# Designing a minibinder against CheD

The target is the probable chemoreceptor glutamine deamidase CheD from Idiomarina.

Target sequence: MNIKQEVIHSGELVFGRGPRKISTLLGSCVAIVLWHPQSGYGGMCHFVLPTQPTTEPDNAPARYCDKAMALFAKLAEERNLSLSQFDGRIFGGGQLTAAERMRSVLGAEQLRPVGQKNATAAFQALLQYGVNIKEADVGEFGYRKVRLNLLNGECDVQFEAC

Starting binder sequence: MKLVRKGKSLIIETGDKVYALQEEEVDEDGNPYVRFKLFEASKSNAEKGDFEGDAEELYAEDPNEKLKELIERILFDED

Co-folded model of the target and the binder:
């Protein structure tokens, strides 16, 4: 069986069906994986922030958790599917020690780590849309490589500690 | 944190602890409702399926909102 290999980067989203493997690399960003067992439709997004800042142009709507989920819902609806029929998985939201420390020191802010905010947003979004949460692997100090197999909706996750 | 759904249970591993969150349909005198039971165990006991102690029984008018609350409590260690 010939399986198409794809890589998505921050702000990107794929949705479809067939013999495809979709991979992404995650630091503080989060991937949401959706898969509908009965039809085989599913996908992955890679978002960087929970919501779009009001001052930024909306040139990459999948960069934000809320926009990525709305796009998933639209794409599912075009196939007569509701997101409540999907299994969902959440990966990422790690802390990259050097990058996280630099941003925290320079910002002079008392903030939750961006990765934690992203993971929270993803859980809230899946619950809001009624997605059946099957798996999550979030947080910690490191990064993750994730691969989704669209034939069965299974994910391989590799975590590398920093 | 790792979370895996097994049937009607969510298994959540964080630190050296494992939580099992079970959703149960209960019928009391013809009045069906949903309740949640939250179990806790060490990693070694969880691998054997041995969740010790009494479950914390949790009720809600909206089961999805209770599930959200429990996940956020466990995920972010906030009381």
């Amino acid at each position: 069986m010939n399986i198409k290999q794809e890589v998505i980067h921050s702000g990107e989203l794929v949705f479809g069906r067939g013999p495809r493997k979709i991979s992404t690399l995650l630091g503080s960003c989060v991937a949401i994986v959706l898969w509908h067992p009965q039809s085989g439709y599913g996908g992955m997004c890679h978002f960087v922030l929970p919501t779009q800042p009001t001052t930024e142009p909306d040139n990459a709507p999948a960069r934000y958790c809320d926009k990525a989920m709305a796009l998933f819902a639209k794409l599912a609806e075009e196939r007569n599917l509701s997101l409540s029929q999907f299994d969902g998985r959440i990966f990422g939201g790690g802390q990259l020690t050097a990058a996280e420390r630099m941003r925290s020191v320079l910002g002079a802010e008392q903030l939750r780590p961006v990765g934690q905010k992203n993971a929270t947003a993803a859980f809230q979004a899946l619950l809001q849309y009624g997605v059946n949460i099957k798996e999550a692997d979030v947080g910690e100090f490191g990064y993750r490589k994730v691969r989704l197999n669209l034939l069965n909706g299974e994910c391989d996750v590799q975590f590398e500690a920093c | 944190m790792k979370l895996v759904r097994k049937g009607k249970s969510l298994i959540i591993e964080t630190g050296d602890k494992v939580y099992a969150l079970q959703e149960e349909e209960v019928d009391e005198d013809g009045n069906p409702y949903v309740r949640f039971k939250l179990f806790e165990a060490s990693k070694s006991n969880a691998e054997k399926g041995d969740f010790e102690g009494d479950a914390e029984e949790l009720y809600a008018e909206d089961p999805n909102e209770k599930l959200k609350e429990l996940i956020e409590r466990i995920l972010f260690d906030e009381d």

All structures here are computed, and every effect on binding is an estimate drawn from them, untested by experiment.

## The binder's first strand and second helix

The first mutant is L75→M, in the binder's second helix, where leucine rests against CheD's F123. The predicted consequence for complex formation is essentially no difference. Methionine keeps that contact and also reaches the target's V138, so either flexible, nonpolar side chain seems adequate. The starting design remains the current lead.

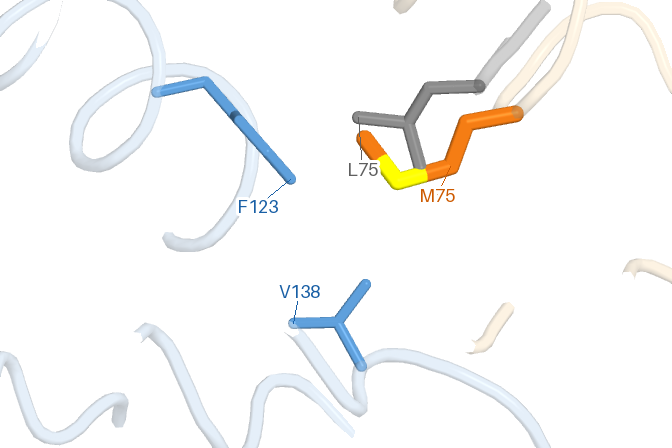
L75→M beside CheD's F123 and V138, with the old side chain in gray, the new one in orange and target residues in blue. Only one of the repeated predictions is pictured each time, with dashes for its possible hydrogen bonds; the description keeps to bonds found in a majority of the models.

R5→L/E72→N changes both strand and helix. In the first strand, R5 lies against CheD's N132 and K134, hydrogen bonds to N132 and the backbone of I133, and pairs its own backbone with that of K134. The binder's E72 hydrogen bonds to the target's Q124. Binding after these mutations is predicted to be far weaker. No reliable bound arrangement emerges; lost hydrogen bonds are a plausible cause, but neither mutation can be blamed separately.

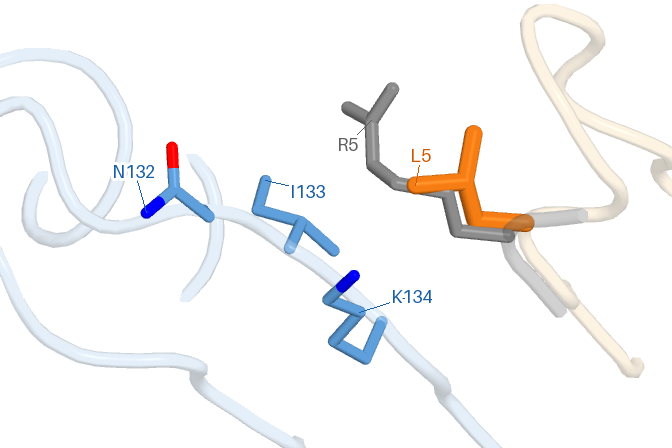
R5→L with CheD's N132, I133 and K134.

L3→Q replaces a strand leucine that touches CheD's F123, E135 and A136 and shares a backbone hydrogen bond with A136. The prediction is a much worse binder, whose placement on the target is uncertain. Glutamine can still offer the backbone bond, so the likely problem is a polar amide where the target's aromatic ring favors hydrocarbon.

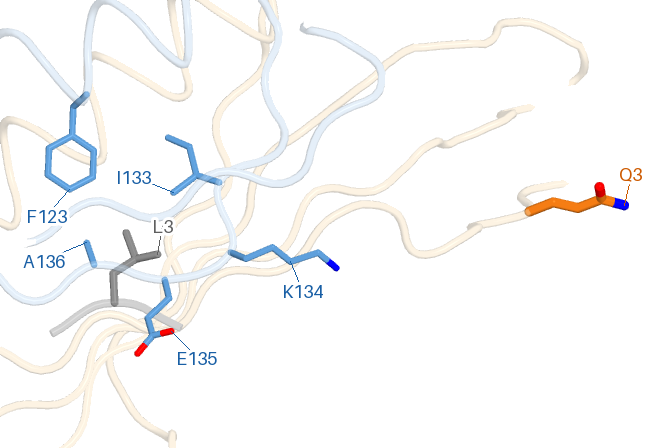
L3→Q, overlaid on the earlier design's pose, with CheD's F123 and I133 through A136.

R5→V alters only the arginine that engages CheD's N132, I133 and K134. The expected effect on complex formation is a loss, and the binder finds no well-defined position. Valine generally suits a strand, which suggests that arginine supplies something more, probably its reach and side-chain hydrogen bonds.

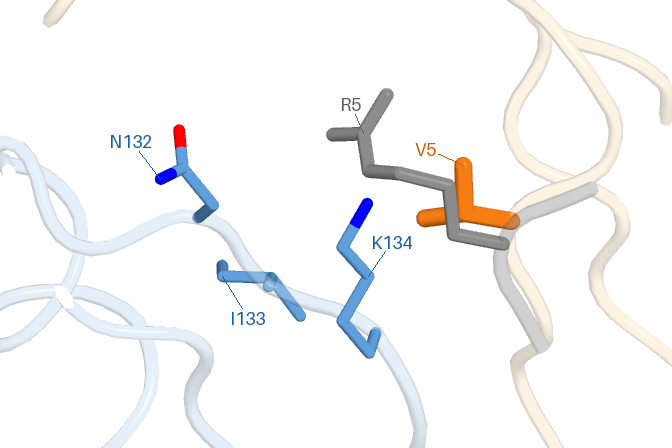
R5→V beside the target's N132, I133 and K134.

L3→F/V4→H changes the leucine lying against CheD's F123, E135 and A136, along with a strand neighbor that only grazes the target's K134 and E135. Modeled binding is far weaker, with no dependable structure to inspect. Phenylalanine may be too bulky for the leucine's space, although the histidine could also be responsible.

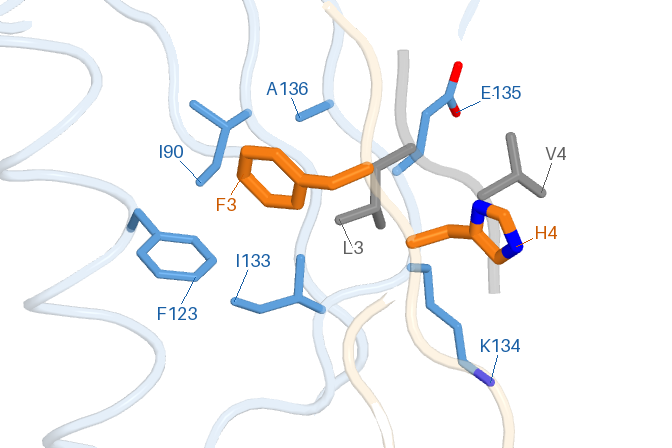
L3→F/V4→H with CheD's I90, F123 and I133 through A136.

R5→T/F76→L replaces the arginine beside CheD's N132 through K134 and a helix phenylalanine that leans on the target's Q116 and T120. This is predicted to be a worse binder, and its docking is unresolved. Threonine is polar but probably too short to stand in for arginine, and losing the aromatic ring may add to the cost.

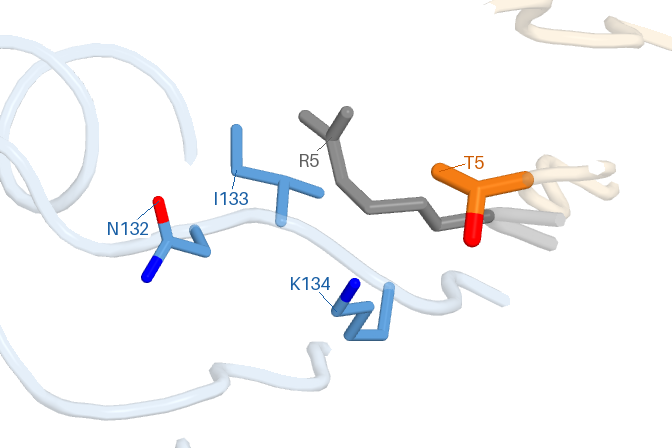
R5→T near CheD's N132, I133 and K134.

R5→W puts a large ring in place of that same arginine, next to the target's N132, I133 and K134. The computed consequence for complex formation is a large loss, again without a trustworthy bound position. Size alone apparently cannot replace arginine, whose flexible chain ends in a group rich in hydrogen bond donors. None of the mutations so far is carried forward.

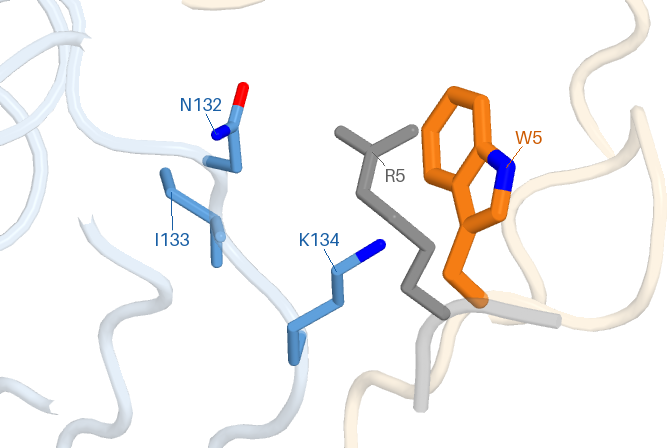
R5→W with the target's N132, I133 and K134.

## The helix face and the tail

K68→L changes a second-helix lysine that lies along CheD's Q124 and L127. Binding after this mutation is predicted to be stronger. Leucine retains those contacts and adds the target's F123, probably because a branched, uncharged side chain covers this hydrophobic patch better than lysine does. The mutant becomes the current lead.

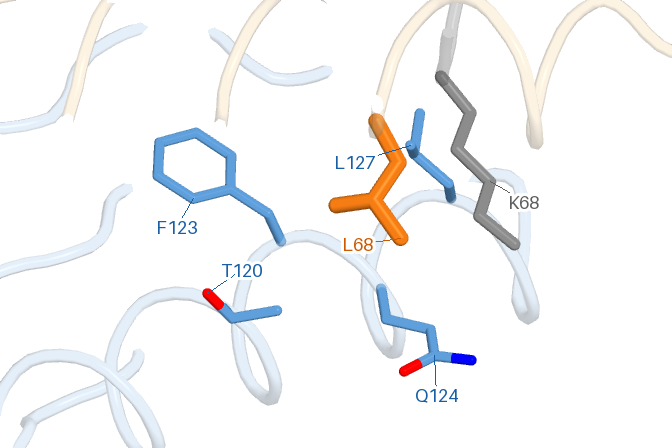
K68→L with CheD's T120, F123, Q124 and L127.

E78→V falls in the binder's tail, where glutamate has no lasting contact with the target. The prediction is a better binder. Valine only brushes CheD's Q116, but the binder's E72 gains a salt bridge to the target's R112. Meanwhile, the binder's M1 loses its packing against CheD's F123 and V138, as does L3 against CheD's A136. These mixed changes do not clearly explain the gain. E78→V joins K68→L in the current lead.

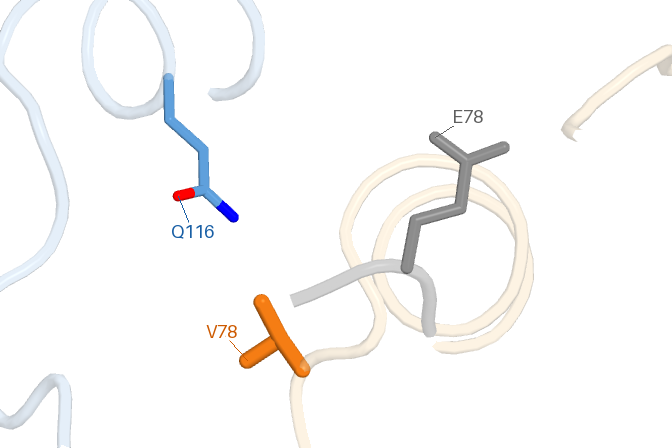
E78→V near CheD's Q116, with the old binder overlaid on the new pose.

L68→E places a charge where the current lead's leucine meets CheD's F123 and Q124. The predicted effect on complex formation is a large loss. Glutamate touches and hydrogen bonds to the target's Q124 but leaves F123, and the binder's E72 loses the hydrogen bond it makes to CheD's T120 in the current lead. A new polar bond seemingly cannot repay the lost hydrophobic cover. With both lysine and glutamate faring worse, leucine stays.

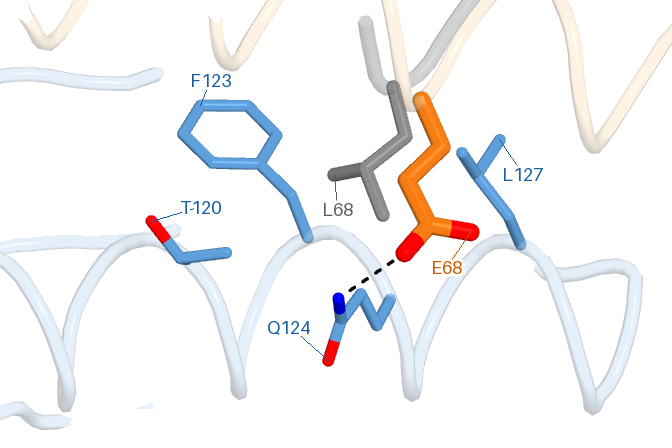
L68→E with the target's T120, F123, Q124 and L127.

L67→I/I71→L exchanges two helix residues for their isomers; L67 touches CheD's L127, and I71 touches its F123. Binding after the exchange is expected to be far weaker. Both new residues keep their partners, and the binder's M1 and L3 recover their earlier packing, but L75 leaves the target's F123 and F76 leaves the target's A119. Altered branching may change how the helix seats, though the two mutations cannot be separated. Neither is kept.

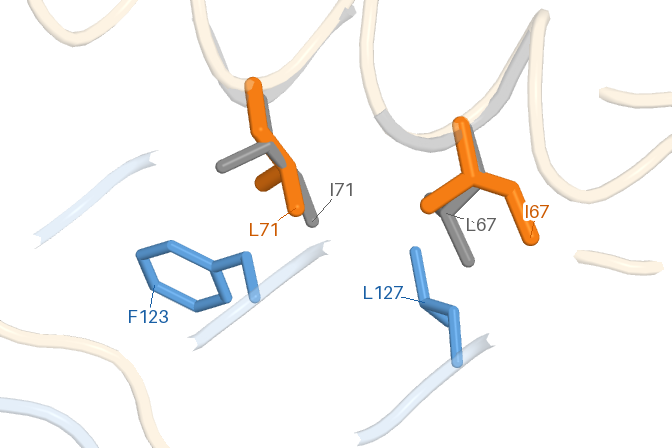
L67→I/I71→L beside CheD's F123 and L127.

T14→K/L75→M combines a second-strand position that has no regular target partner with the helix leucine on CheD's F123. The pair yields a better predicted binder. M75 stays on that ring, and K14 just grazes the target's E140. The binder's M1 regains CheD's F123 and V138, F76 trades the target's A119 for R112, and E72 loses its salt bridge.

Lysine near an acidic residue may add some attraction. L75→M alone makes no difference in the starting design, which points toward T14→K, but the background has changed and the lysine is not tested alone. Both mutations enter the current lead.

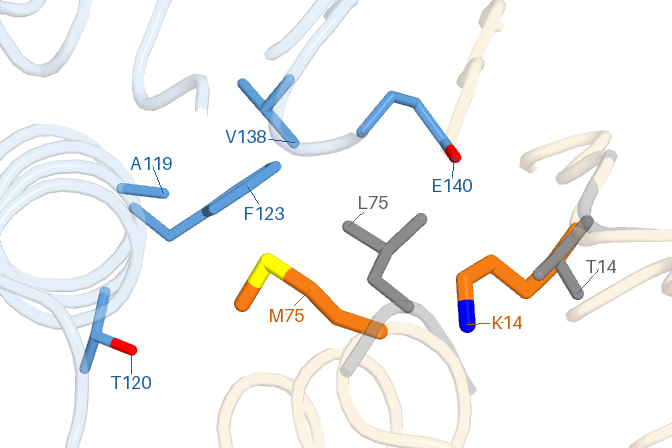
T14→K/L75→M with CheD's A119, T120, F123, V138 and E140.

N64→W/M75→W puts tryptophan toward both ends of the helix. N64 touches CheD's L127 and hydrogen bonds to its backbone, while M75 rests on the target's F123. The modeled consequence for complex formation is a loss. W64 touches CheD's L127 and Q128 without the hydrogen bond, and W75 leaves F123 for the target's Q116, A119 and V138. The binder's L68 gains CheD's L127, but E72 and F76 lose the target's T120 and Q116, respectively. The rings appear to reach new surface at the expense of better interactions, and the current lead stands.

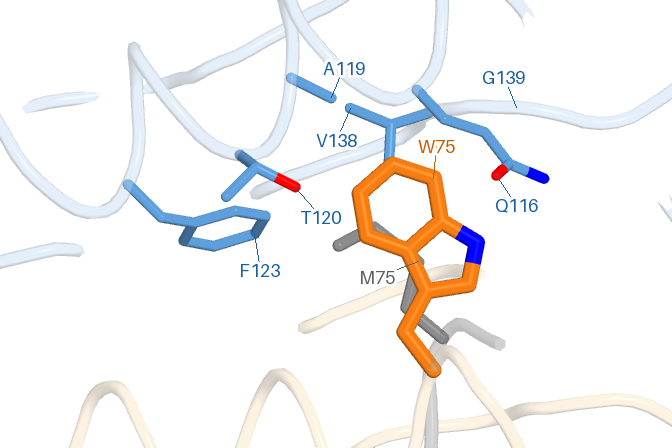
M75→W among CheD's Q116, A119, T120, F123, V138 and G139.

## The contact surface and its surrounding scaffold

E61→Y/L67→K changes a loop glutamate with no consistent target contact and the helix leucine that meets CheD's L127. Predicted binding is far weaker. The binder shifts on the target, neither new residue holds a contact, and E72 loses its hydrogen bond to CheD's T120. Putting a charge on the hydrophobic face is the likelier cause, although the tyrosine cannot be ruled out. The pair is dropped.

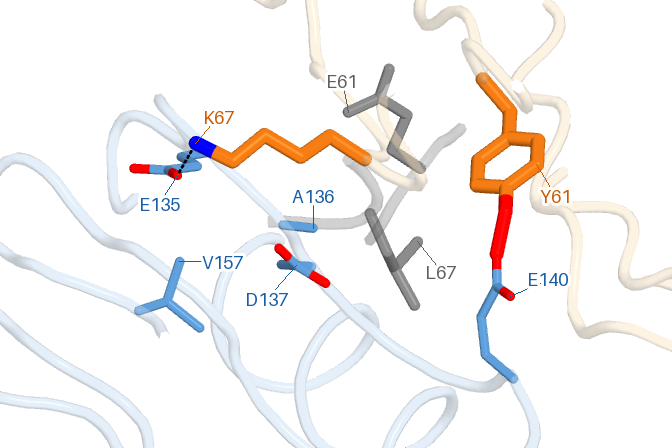
E61→Y/L67→K, with the old binder overlaid on the new pose, and CheD's E135, A136, D137, E140 and V157.

N31→E/S44→E alters the binder's fourth strand and first helix, at positions that do not engage CheD. The prediction is no appreciable change in binding. Neither glutamate finds a partner on the target, so the added charge is presumably too remote to matter. The current lead is unchanged.

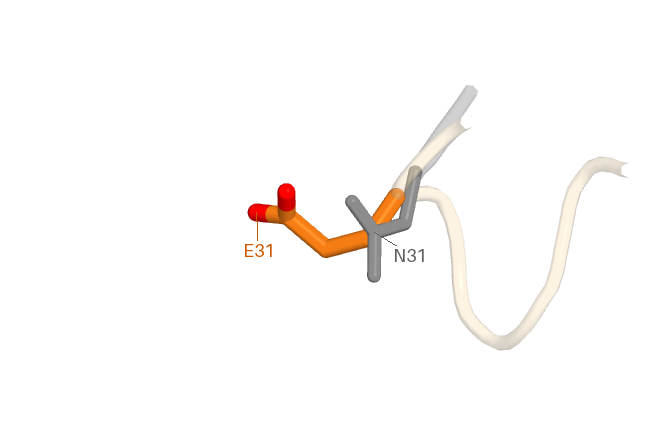
N31→E, with no target residue close enough to draw.

M1→R/L68→V changes two residues that share CheD's F123. M1 also packs against the target's V138 and makes backbone hydrogen bonds to V138 and E140, while L68 also touches the target's Q124. The expected effect on complex formation is a loss. R1 keeps only the backbone bond to CheD's V138, and V68 only the contact with its Q124. The binder's F76 moves from the target's R112 to A119 and V138. Both mutations withdraw from CheD's F123, a plausible reason for the loss, though their shares are unknown. Neither is retained.

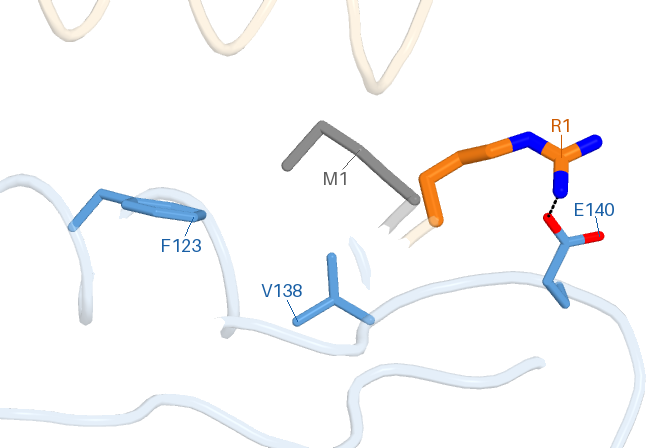
M1→R with CheD's F123, V138 and E140.

A20→V enlarges a third-strand alanine that makes no sustained contact with CheD. Binding after this mutation is computed to be about the same. Valine also stays out of the interface, and the fold seems to tolerate it. The current lead keeps alanine.

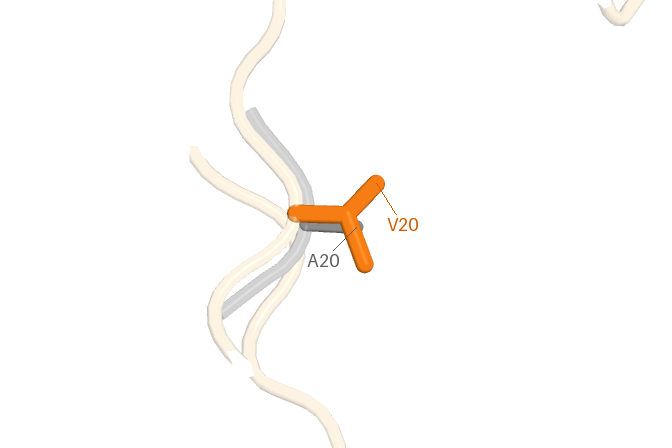
A20→V, with no target residue within drawing distance.

E25→P replaces a glutamate farther along the third strand, also without a stable target partner. The prediction is essentially no change in binding. Proline makes no lasting contact either, and although it often disrupts strands, any local effect apparently does not reach the interface. It is not carried forward.

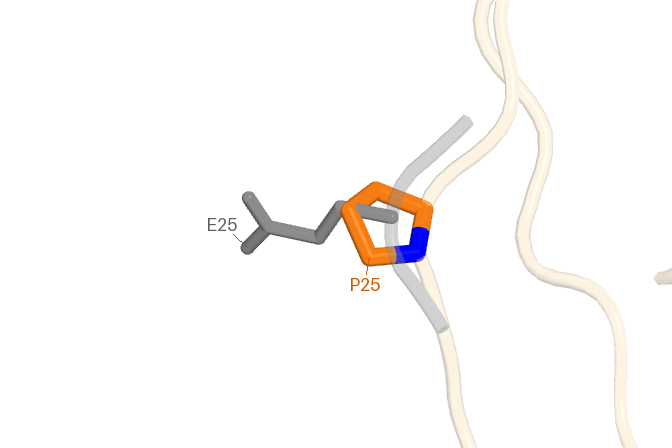
E25→P, with no CheD residue near enough to show.

## What CheD asks of a binder

The best design overall carries T14→K/K68→L/L75→M/E78→V. It is predicted to bind far better than the starting design, and its interface is modeled with confidence.

Final binder sequence: MKLVRKGKSLIIEKGDKVYALQEEEVDEDGNPYVRFKLFEASKSNAEKGDFEGDAEELYAEDPNEKLLELIERIMFDVD

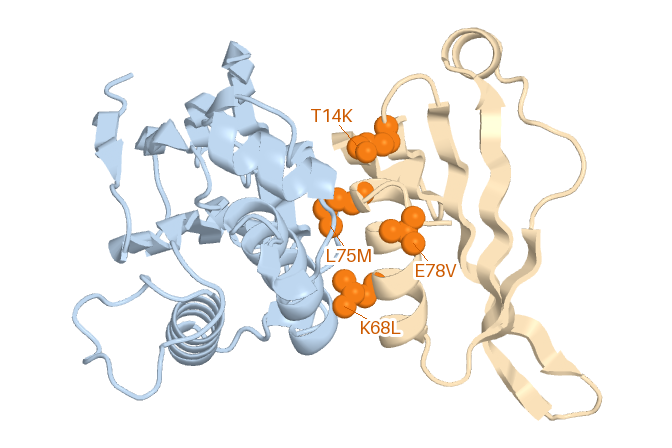
The final complex, with CheD in pale blue, the binder in pale orange and side chains that differ from the start as orange spheres.

The predictions favor a first strand whose backbone at positions 1, 3 and 5 pairs with CheD's V138, A136 and K134. Side chains matter too: position 3 favors a medium-sized hydrophobic residue, leucine, and position 5 favors arginine, which reaches the target's N132 and I133 with hydrogen bonds.

They also favor nonpolar cover for CheD's F123, supplied by the binder's M1, L3, L68, I71 and either methionine or leucine at 75, with L67 on the target's L127. Around this patch, the binder's N64 and E72 hydrogen bond to CheD's L127 backbone and T120, and F76 lies against the target's R112 and Q116. Valine at 78 is favored for unclear reasons, and lysine at 14 is favored at least alongside M75.

The modeled results argue against replacing R5, placing polar or charged groups on the hydrophobic face, or crowding the interface with larger rings, though part of that evidence comes from paired mutations. Even exchanging isomers at 67 and 71 together is predicted to be costly, whereas the changes tried at binder positions 20, 25, 31 and 44 make little difference.